# Antibody replacements against a YcfL family protein

The target is a YcfL family protein from Ferrimonas, possibly just one domain of it. Its site spans several strands, a helical stretch and neighbouring loops.

Target sequence: MRALILGLLLVIGGCSSQTAGIAVRSDTTEVRVDSYAVADDITLAEVKQRNVGGMLQGSALIISTTSTDRYWQYKFTFFDVEGFPIEVDSSNWVPLNLHGGEQRALQATANNAGAISFELVVRPATDE

The binder is an antibody Fv with heavy (HC) and light (LC) variable domains, numbered sequentially along each chain.

Starting design: VH: EVQLQQSGAELVRPGALVKLSCKASGFSPDEPLFHWVKQRPEQGLELIGWIYLENGNTIYDPKFQDKASITADTSSNTAYLQLSSLTSEDTAVYYCARRGKKRRLYWGQGTTLTVSS VL: DIKMTQSPSSMSASLGESVTITCKASRDIYKLLSWYQQKPWKSPKTLIYYTDNLEDGVPSRFSGSGSGQDYSLTISSLESDDTATYYCLQWALAPFTFGSGTKLELK

The predicted pose of the binder on its target:
Amino acid sequence: MRALILGLLLVIGGCSSQTAGIAVRSDTTEVRVDSYAVADDITLAEVKQRNVGGMLQGSALIISTTSTDRYWQYKFTFFDVEGFPIEVDSSNWVPLNLHGGEQRALQATANNAGAISFELVVRPATDE
Amino acid sequence: EVQLQQSGAELVRPGALVKLSCKASGFSPDEPLFHWVKQRPEQGLELIGWIYLENGNTIYDPKFQDKASITADTSSNTAYLQLSSLTSEDTAVYYCARRGKKRRLYWGQGTTLTVSS
Amino acid sequence: DIKMTQSPSSMSASLGESVTITCKASRDIYKLLSWYQQKPWKSPKTLIYYTDNLEDGVPSRFSGSGSGQDYSLTISSLESDDTATYYCLQWALAPFTFGSGTKLELK
Repeated sequence: MRALILGLLLVIGGCSSQTAGIAVRSDTTEVRVDSYAVADDITLAEVKQRNVGGMLQGSALIISTTSTDRYWQYKFTFFDVEGFPIEVDSSNWVPLNLHGGEQRALQATANNAGAISFELVVRPATDE
Repeated sequence: EVQLQQSGAELVRPGALVKLSCKASGFSPDEPLFHWVKQRPEQGLELIGWIYLENGNTIYDPKFQDKASITADTSSNTAYLQLSSLTSEDTAVYYCARRGKKRRLYWGQGTTLTVSS
Repeated sequence: DIKMTQSPSSMSASLGESVTITCKASRDIYKLLSWYQQKPWKSPKTLIYYTDNLEDGVPSRFSGSGSGQDYSLTISSLESDDTATYYCLQWALAPFTFGSGTKLELK
């Protein structure tokens, strides 16, 4: 029991990652902040969705609030009416290089007509 | 050491256009974000939007998108707020504020705008 | 948009009392909340950033707390210099929104 606790503590301490970021949900515009450092450096705005040809299209504006170039990645995850994520295997992190003060529209379209909402997550690039 | 100097009070007629200014001194080049804030008499504060000085990128509160235009002149370290189609609802004190690290705000002294028919 | 409900709208209290001002967000704002003090005829001044961090030069009788949707500013041992209007501001999602303000007066 004590050896397992020590092992878990070492794993938690040694495996802790600074790949946390910020997220927003389209259906509630709820913001989740997993990293205050990321929240200092970017802002999300204009979170929108629409149906195009029976598929959900999501968008958001990301703004760098730093004075320097930064390397980010983002991911859209789509959800069905019951709140389950869909198309998980095809949902990938997309690299995003932002100059200081740059703003950029991010957009994705679901490949499943069951999608009714999305989550956008932004975090630092993983090779850092 | 950090100072924000805003332009003087304005008295204007409805329907007119006005341009307010905010000149910064003592700021680090890496703190390039300015906000504009409206405060009506006996009412609270409303954030109009902000600008990144180096490239002019702006974000507006949607209620101000058709009312306000925020611009900047990087050579003079000055931000501007232009308000159009003025009405009595635009009568307010307008503040500029610099955004520093941890989203702290450093405020100018305010500019009183009076729209009177 | 995130609505900030600030209460009370005004209050009176005596020197040396402790008072608490609250802001409730319409959704989780993850401690991305600041507090400002505005004295009559003056521009606002930052008191607290990120819920509970005192700005340099702010007396330690000011403190902030909260998480999720519920946040508070506490002033312990009121002094005459504390007569002002106090505002919260959320930084979680643009457009960033202020609370409606709390006017504090001494009895």

All structures and binding effects here come from computation, not measurement. Each mutant is built on, and compared with, the best design so far.

## HC Leu33Asp and Tyr52His

Problem: HC Leu33 (CDR-H1) packs against target Thr65, and HC Tyr52 (CDR-H2) against target Ser67, Gly100 and Gly101. Does a mutant with Leu33Asp and Tyr52His outperform the starting design?

Solution: No, its predicted binding is far worse. The pose changes, with Asp33 hydrogen-bonding to target Thr66 and Ser67, and His52 to Ser67 and Thr68. These bonds apparently cannot replace the original packing, though either replacement could be responsible.

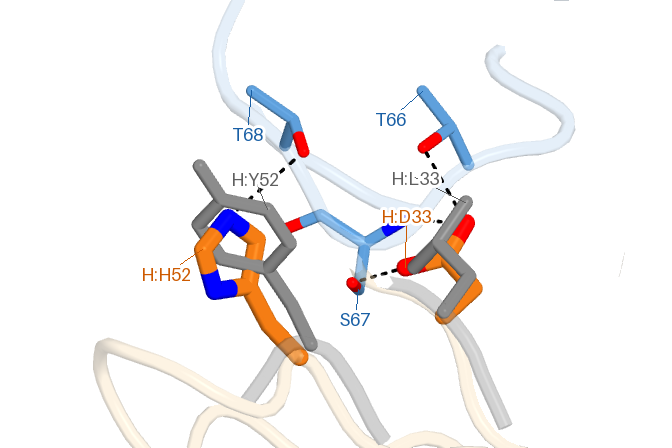
HC Leu33Asp and Tyr52His near target Thr66, Ser67 and Thr68, with the old binder overlaid on the new pose (old side chains gray, new orange, target residues blue). Each close-up shows one of several predicted models, with close polar atoms joined by dashes; the discussion ignores those that don't recur across predictions.

## HC Trp50Gln

Problem: HC Trp50 (CDR-H2) rests on target Thr43. Does Trp50Gln make a stronger or weaker binder?

Solution: Weaker, by prediction. Glutamine only grazes target Ile63, probably lacking the broad surface needed to cover Thr43.

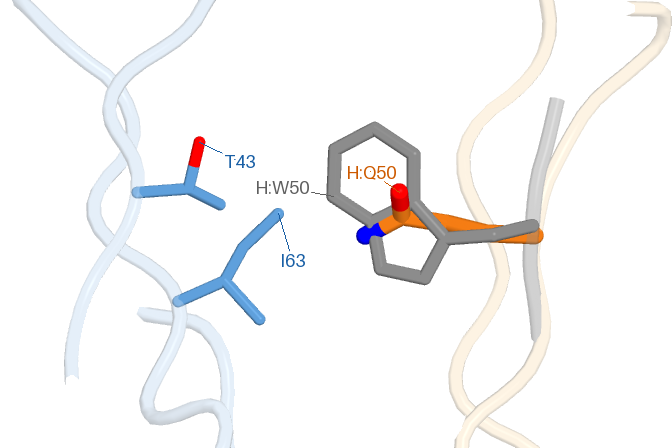
HC Trp50Gln with target Thr43 and Ile63.

## HC Asn57Gln

Problem: HC Asn57 (CDR-H2) hydrogen-bonds to the target's Gly101 backbone and packs against its Gln103. Is the complex more or less stable with Asn57Gln?

Solution: Less stable, in the model. The longer amide bonds to target Gln103 instead, suggesting that asparagine's length suits the backbone partner.

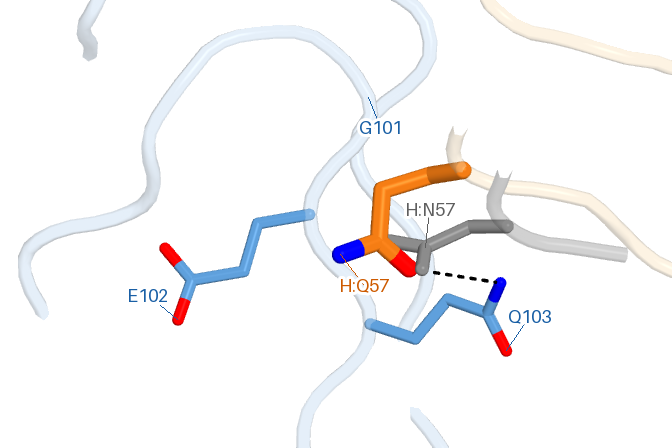
HC Asn57Gln with target Gly101, Glu102 and Gln103.

## HC Leu33Thr

Problem: HC Leu33 lies against target Thr65. Does Leu33Thr favour or disfavour binding?

Solution: It strongly disfavours predicted binding. No reliable pose emerges, so we can only guess that threonine is too short and polar.

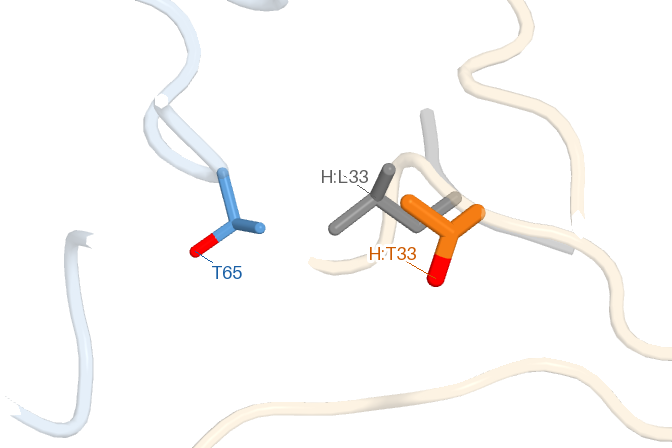
HC Leu33Thr with target Thr65.

## HC Leu33Met and Tyr52Thr

Problem: HC Leu33 covers target Thr65, while HC Tyr52 covers target Ser67, Gly100 and Gly101. Do Leu33Met and Tyr52Thr together outperform the best design so far?

Solution: No, the mutant is predicted to fall far behind. Methionine still meets Thr65, but threonine reaches only Gly101. Losing the ring may matter, although the two effects are not separated.

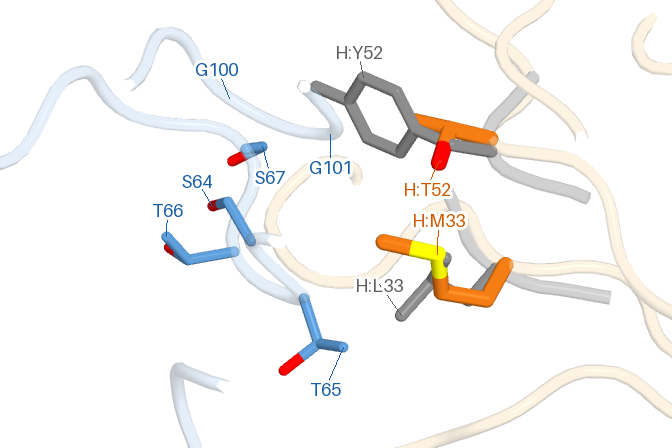
HC Leu33Met and Tyr52Thr with target Ser64 to Ser67, Gly100 and Gly101.

## HC Tyr52Asn

Problem: HC Tyr52 spans the target loop at Ser67 and the Gly100–Gly101 turn. Does Tyr52Asn strengthen or weaken binding?

Solution: Predicted binding weakens. Asparagine just brushes target Thr66 and the glycines, although HC Pro32 gains packing on target Ser67. Glycines expose their backbone, which a ring probably covers better.

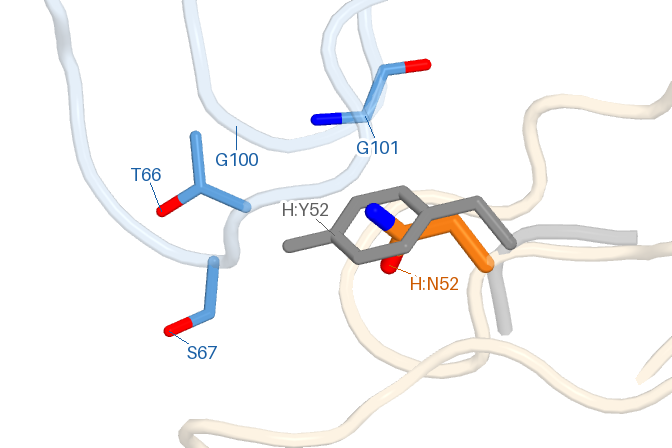
HC Tyr52Asn with target Thr66, Ser67, Gly100 and Gly101.

## HC Lys102Phe

Problem: HC Lys102 (CDR-H3) makes only glancing contact with target Asp40. Is the complex more or less stable with Lys102Phe?

Solution: Much less stable, as computed. Without a dependable pose, contacts offer no explanation, but lysine's charge may help near the acidic Asp40.

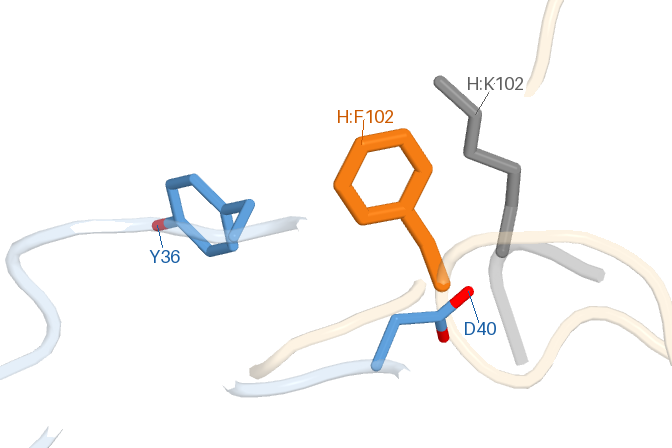
HC Lys102Phe with target Tyr36 and Asp40.

## HC Lys102Tyr

Problem: HC Lys102 again starts at the edge of target Asp40. Does Lys102Tyr favour or disfavour binding?

Solution: It disfavours modelled binding, despite a hydrogen bond from its backbone to Asp40. Both aromatic replacements remove a positive charge, a plausible shared cost.

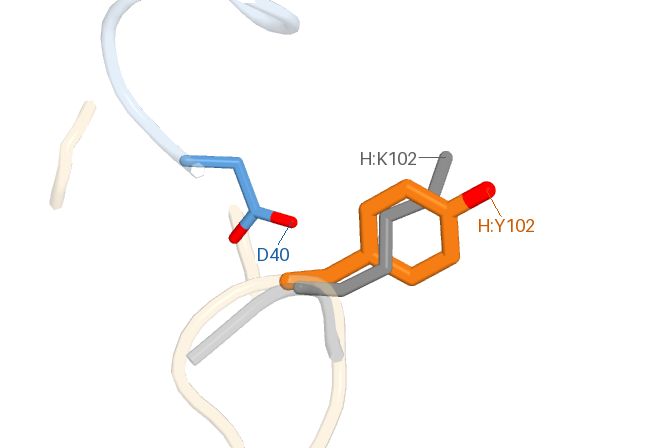
HC Lys102Tyr with target Asp40.

## HC Lys101Pro and LC Tyr30Ser

Problem: HC Lys101 (CDR-H3) has no lasting target contact. LC Tyr30 (CDR-L1) packs along target Val31, Arg32 and Val33, and its backbone bonds to target Tyr36. Do Lys101Pro and Tyr30Ser together outperform the best design so far?

Solution: Yes, predicted binding improves, and both are carried forward. Serine loses Val31, keeps the other contacts and adds a hydrogen bond to the target's Val33 backbone. LC Asp28 gains packing on target Glu30, while HC Arg103 loses its bond to target Thr43. Proline makes no steady contact but may stiffen its loop. Neither replacement can be credited alone.

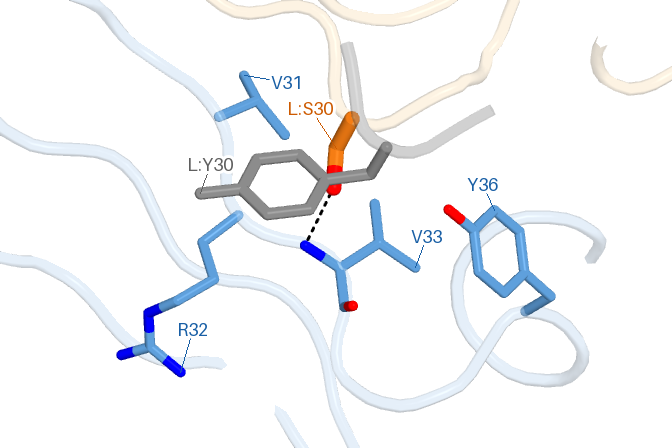
LC Tyr30Ser with target Val31, Arg32, Val33 and Tyr36.

## LC Leu32Tyr

Problem: LC Leu32 (CDR-L1) nestles against target Val33, Tyr36 and Ala39. Does Leu32Tyr make a stronger or weaker binder?

Solution: Far weaker, by prediction. Tyrosine adds hydrogen bonds to target Asp40 and the Ala39 backbone, but loses Val33. This nonpolar patch probably fits the smaller leucine better.

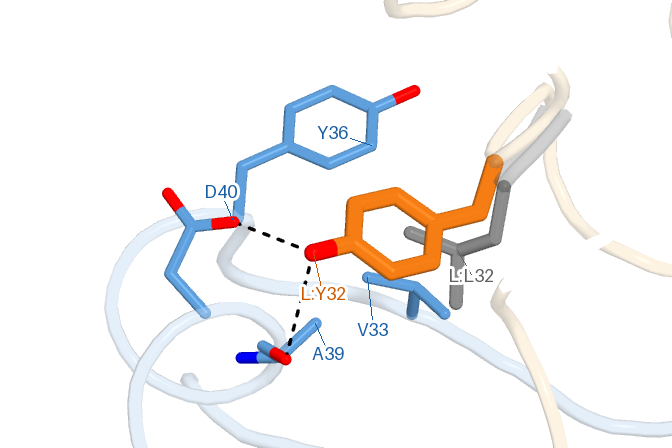
LC Leu32Tyr with target Val33, Tyr36, Ala39 and Asp40.

## HC Tyr52His

Problem: HC Tyr52 now bonds to the target's Ser67 backbone and packs against Ser67, Gly100 and Gly101. Is the complex more or less stable with Tyr52His alone?

Solution: More stable, in the model, so histidine stays. It still covers both glycines and bonds to the target's Thr66 backbone. HC Arg99 trades packing on target Thr65 for a bond to the Asp40 backbone, and HC Arg103 regains its bond to target Thr43. A compact polar ring seems to suit this spot. That casts suspicion on Leu33Asp in the first mutant, although the background has since changed.

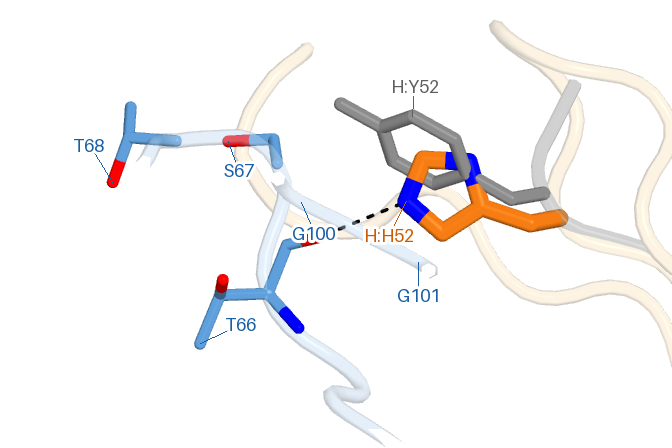
HC Tyr52His with target Thr66, Ser67, Thr68, Gly100 and Gly101.

## HC Arg99Ile

Problem: HC Arg99 (CDR-H3) hydrogen-bonds to the target's Asp40 backbone. Does Arg99Ile favour or disfavour binding?

Solution: It disfavours predicted binding. Isoleucine makes no steady contact, and bonds from other residues to target Val31, Thr43 and Gln103 disappear, though HC Trp50 gains packing on target Thr65. Arginine's long polar reach probably steadies the interface.

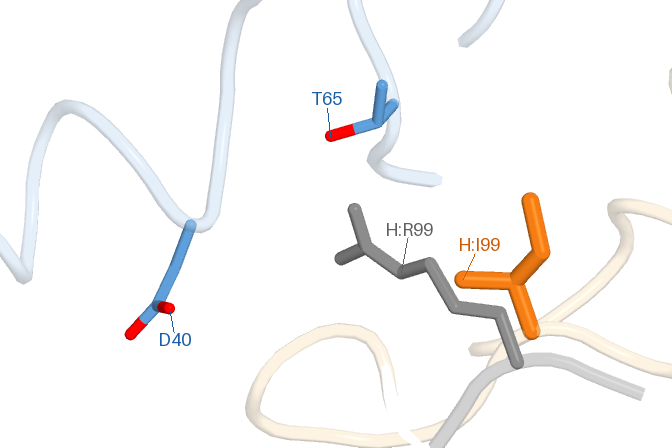
HC Arg99Ile with target Asp40 and Thr65.

## HC Arg99Tyr

Problem: HC Arg99 again starts bonded to the target's Asp40 backbone. Does Arg99Tyr outperform the best design so far?

Solution: No, its computed binding is far poorer. Tyrosine finds no lasting partner, and HC Arg103 loses its bonds to target Ile42 and Thr43. New contacts elsewhere, with target Tyr36, Thr66 and Ser67, apparently cannot replace this network.

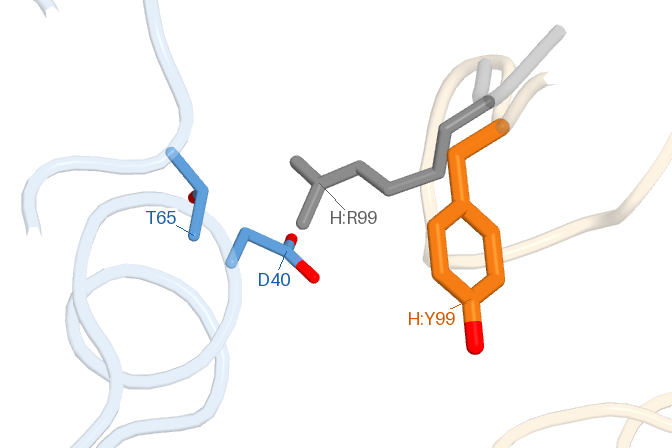
HC Arg99Tyr with target Asp40 and Thr65.

## LC Tyr50Phe

Problem: LC Tyr50 (CDR-L2) packs against target Tyr36 and Asp40 and hydrogen-bonds to the latter. Does Tyr50Phe strengthen or weaken binding?

Solution: Predicted binding weakens. Phenylalanine retains only Tyr36. The missing hydroxyl is the likely cause, even though HC Arg99 gains a salt bridge to target Asp40 and other backbone bonds form.

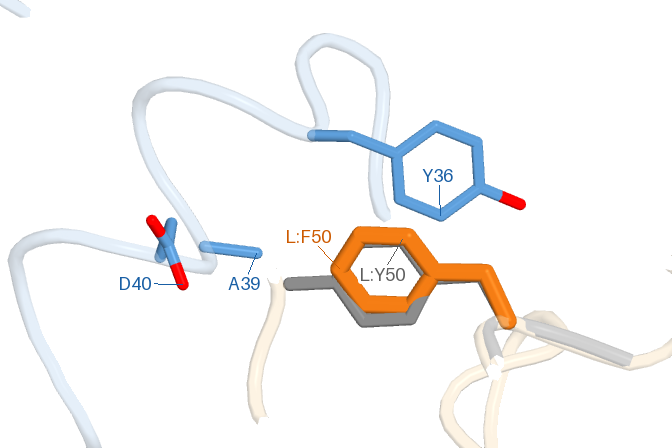
LC Tyr50Phe with target Tyr36, Ala39 and Asp40.

## LC Ile29Gly and Tyr50Leu

Problem: LC Ile29 (CDR-L1) skims target Val31, while LC Tyr50 engages target Tyr36 and Asp40. Is the complex more or less stable with Ile29Gly and Tyr50Leu?

Solution: Less stable, as computed. Glycine makes no steady contact, leucine keeps only Tyr36, and HC Arg103 loses its bond to target Thr43. The absent hydroxyl may matter again, but glycine could also loosen its loop.

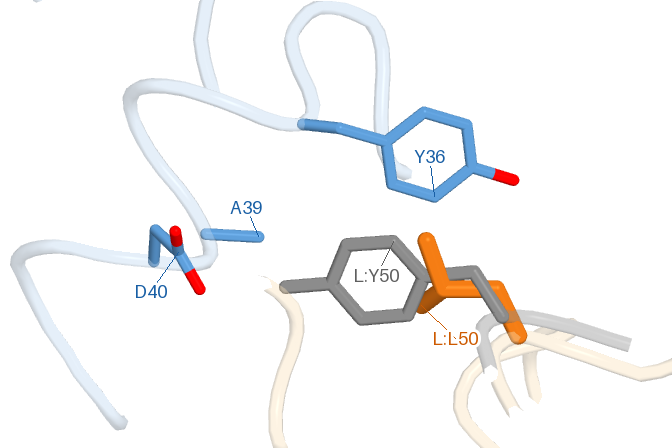
LC Tyr50Leu with target Tyr36, Ala39 and Asp40.

## HC Glu54Gly

Problem: HC Glu54 (CDR-H2) lightly brushes target Ser67. Does Glu54Gly favour or disfavour binding?

Solution: It favours predicted binding and is kept. Glycine has no steady target contact, so contacts do not explain the gain. It may ease the loop's turn or remove an unhelpful charge.

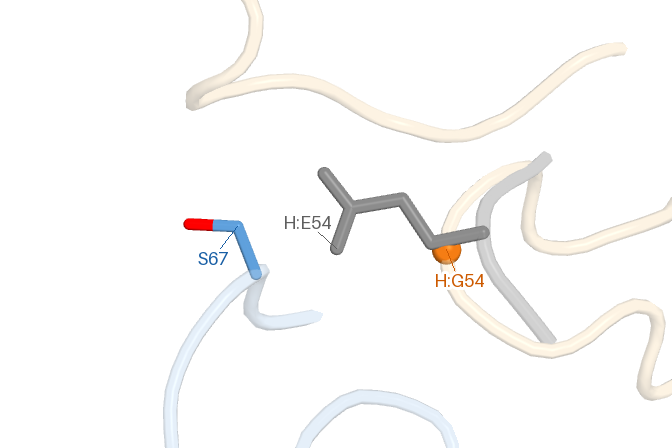
HC Glu54Gly with target Ser67.

## What this target wants

The best design overall carries HC Tyr52His, Glu54Gly and Lys101Pro with LC Tyr30Ser. Its predicted binding is far better than the starting design's, and its interface is modelled with confidence.

Final design: VH: EVQLQQSGAELVRPGALVKLSCKASGFSPDEPLFHWVKQRPEQGLELIGWIHLGNGNTIYDPKFQDKASITADTSSNTAYLQLSSLTSEDTAVYYCARRGPKRRLYWGQGTTLTVSS VL: DIKMTQSPSSMSASLGESVTITCKASRDISKLLSWYQQKPWKSPKTLIYYTDNLEDGVPSRFSGSGSGQDYSLTISSLESDDTATYYCLQWALAPFTFGSGTKLELK

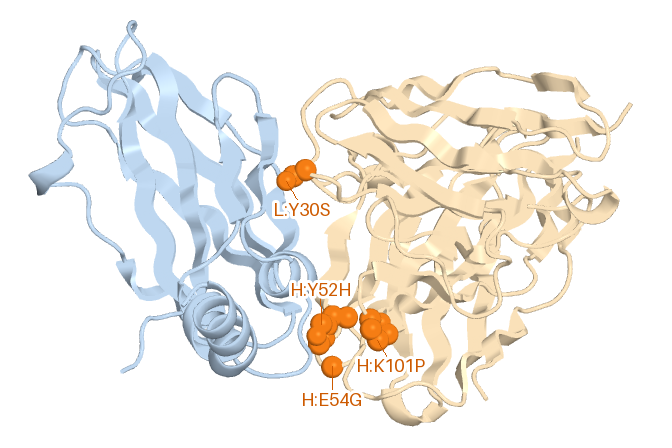
The final complex, with the target pale blue, the binder pale orange and side chains changed from the start as orange spheres.

The predictions favour nonpolar packing from HC Leu33 on target Thr65, HC Trp50 on target Thr43, and LC Leu32 on target Val33, Tyr36 and Ala39. The target's glycine turn suits a compact polar ring at HC 52 and a short amide at HC 57, with glycine preferred over glutamate at HC 54.

Around target Asp40, they favour HC Arg99, HC Lys102 and the hydroxyl of LC Tyr50. HC Arg103, never replaced, bonds to target Ala39, Ile42 and Thr43. LC Ser30 reaches the target's backbone, though its predicted benefit is known only alongside HC Pro101.

The predictions argue against small polar residues at HC 33 or 50, aromatic replacements at HC 99 or 102, and a bulky ring at LC 32. Above all, avoid trading well-fitted packing for extra hydrogen bonds.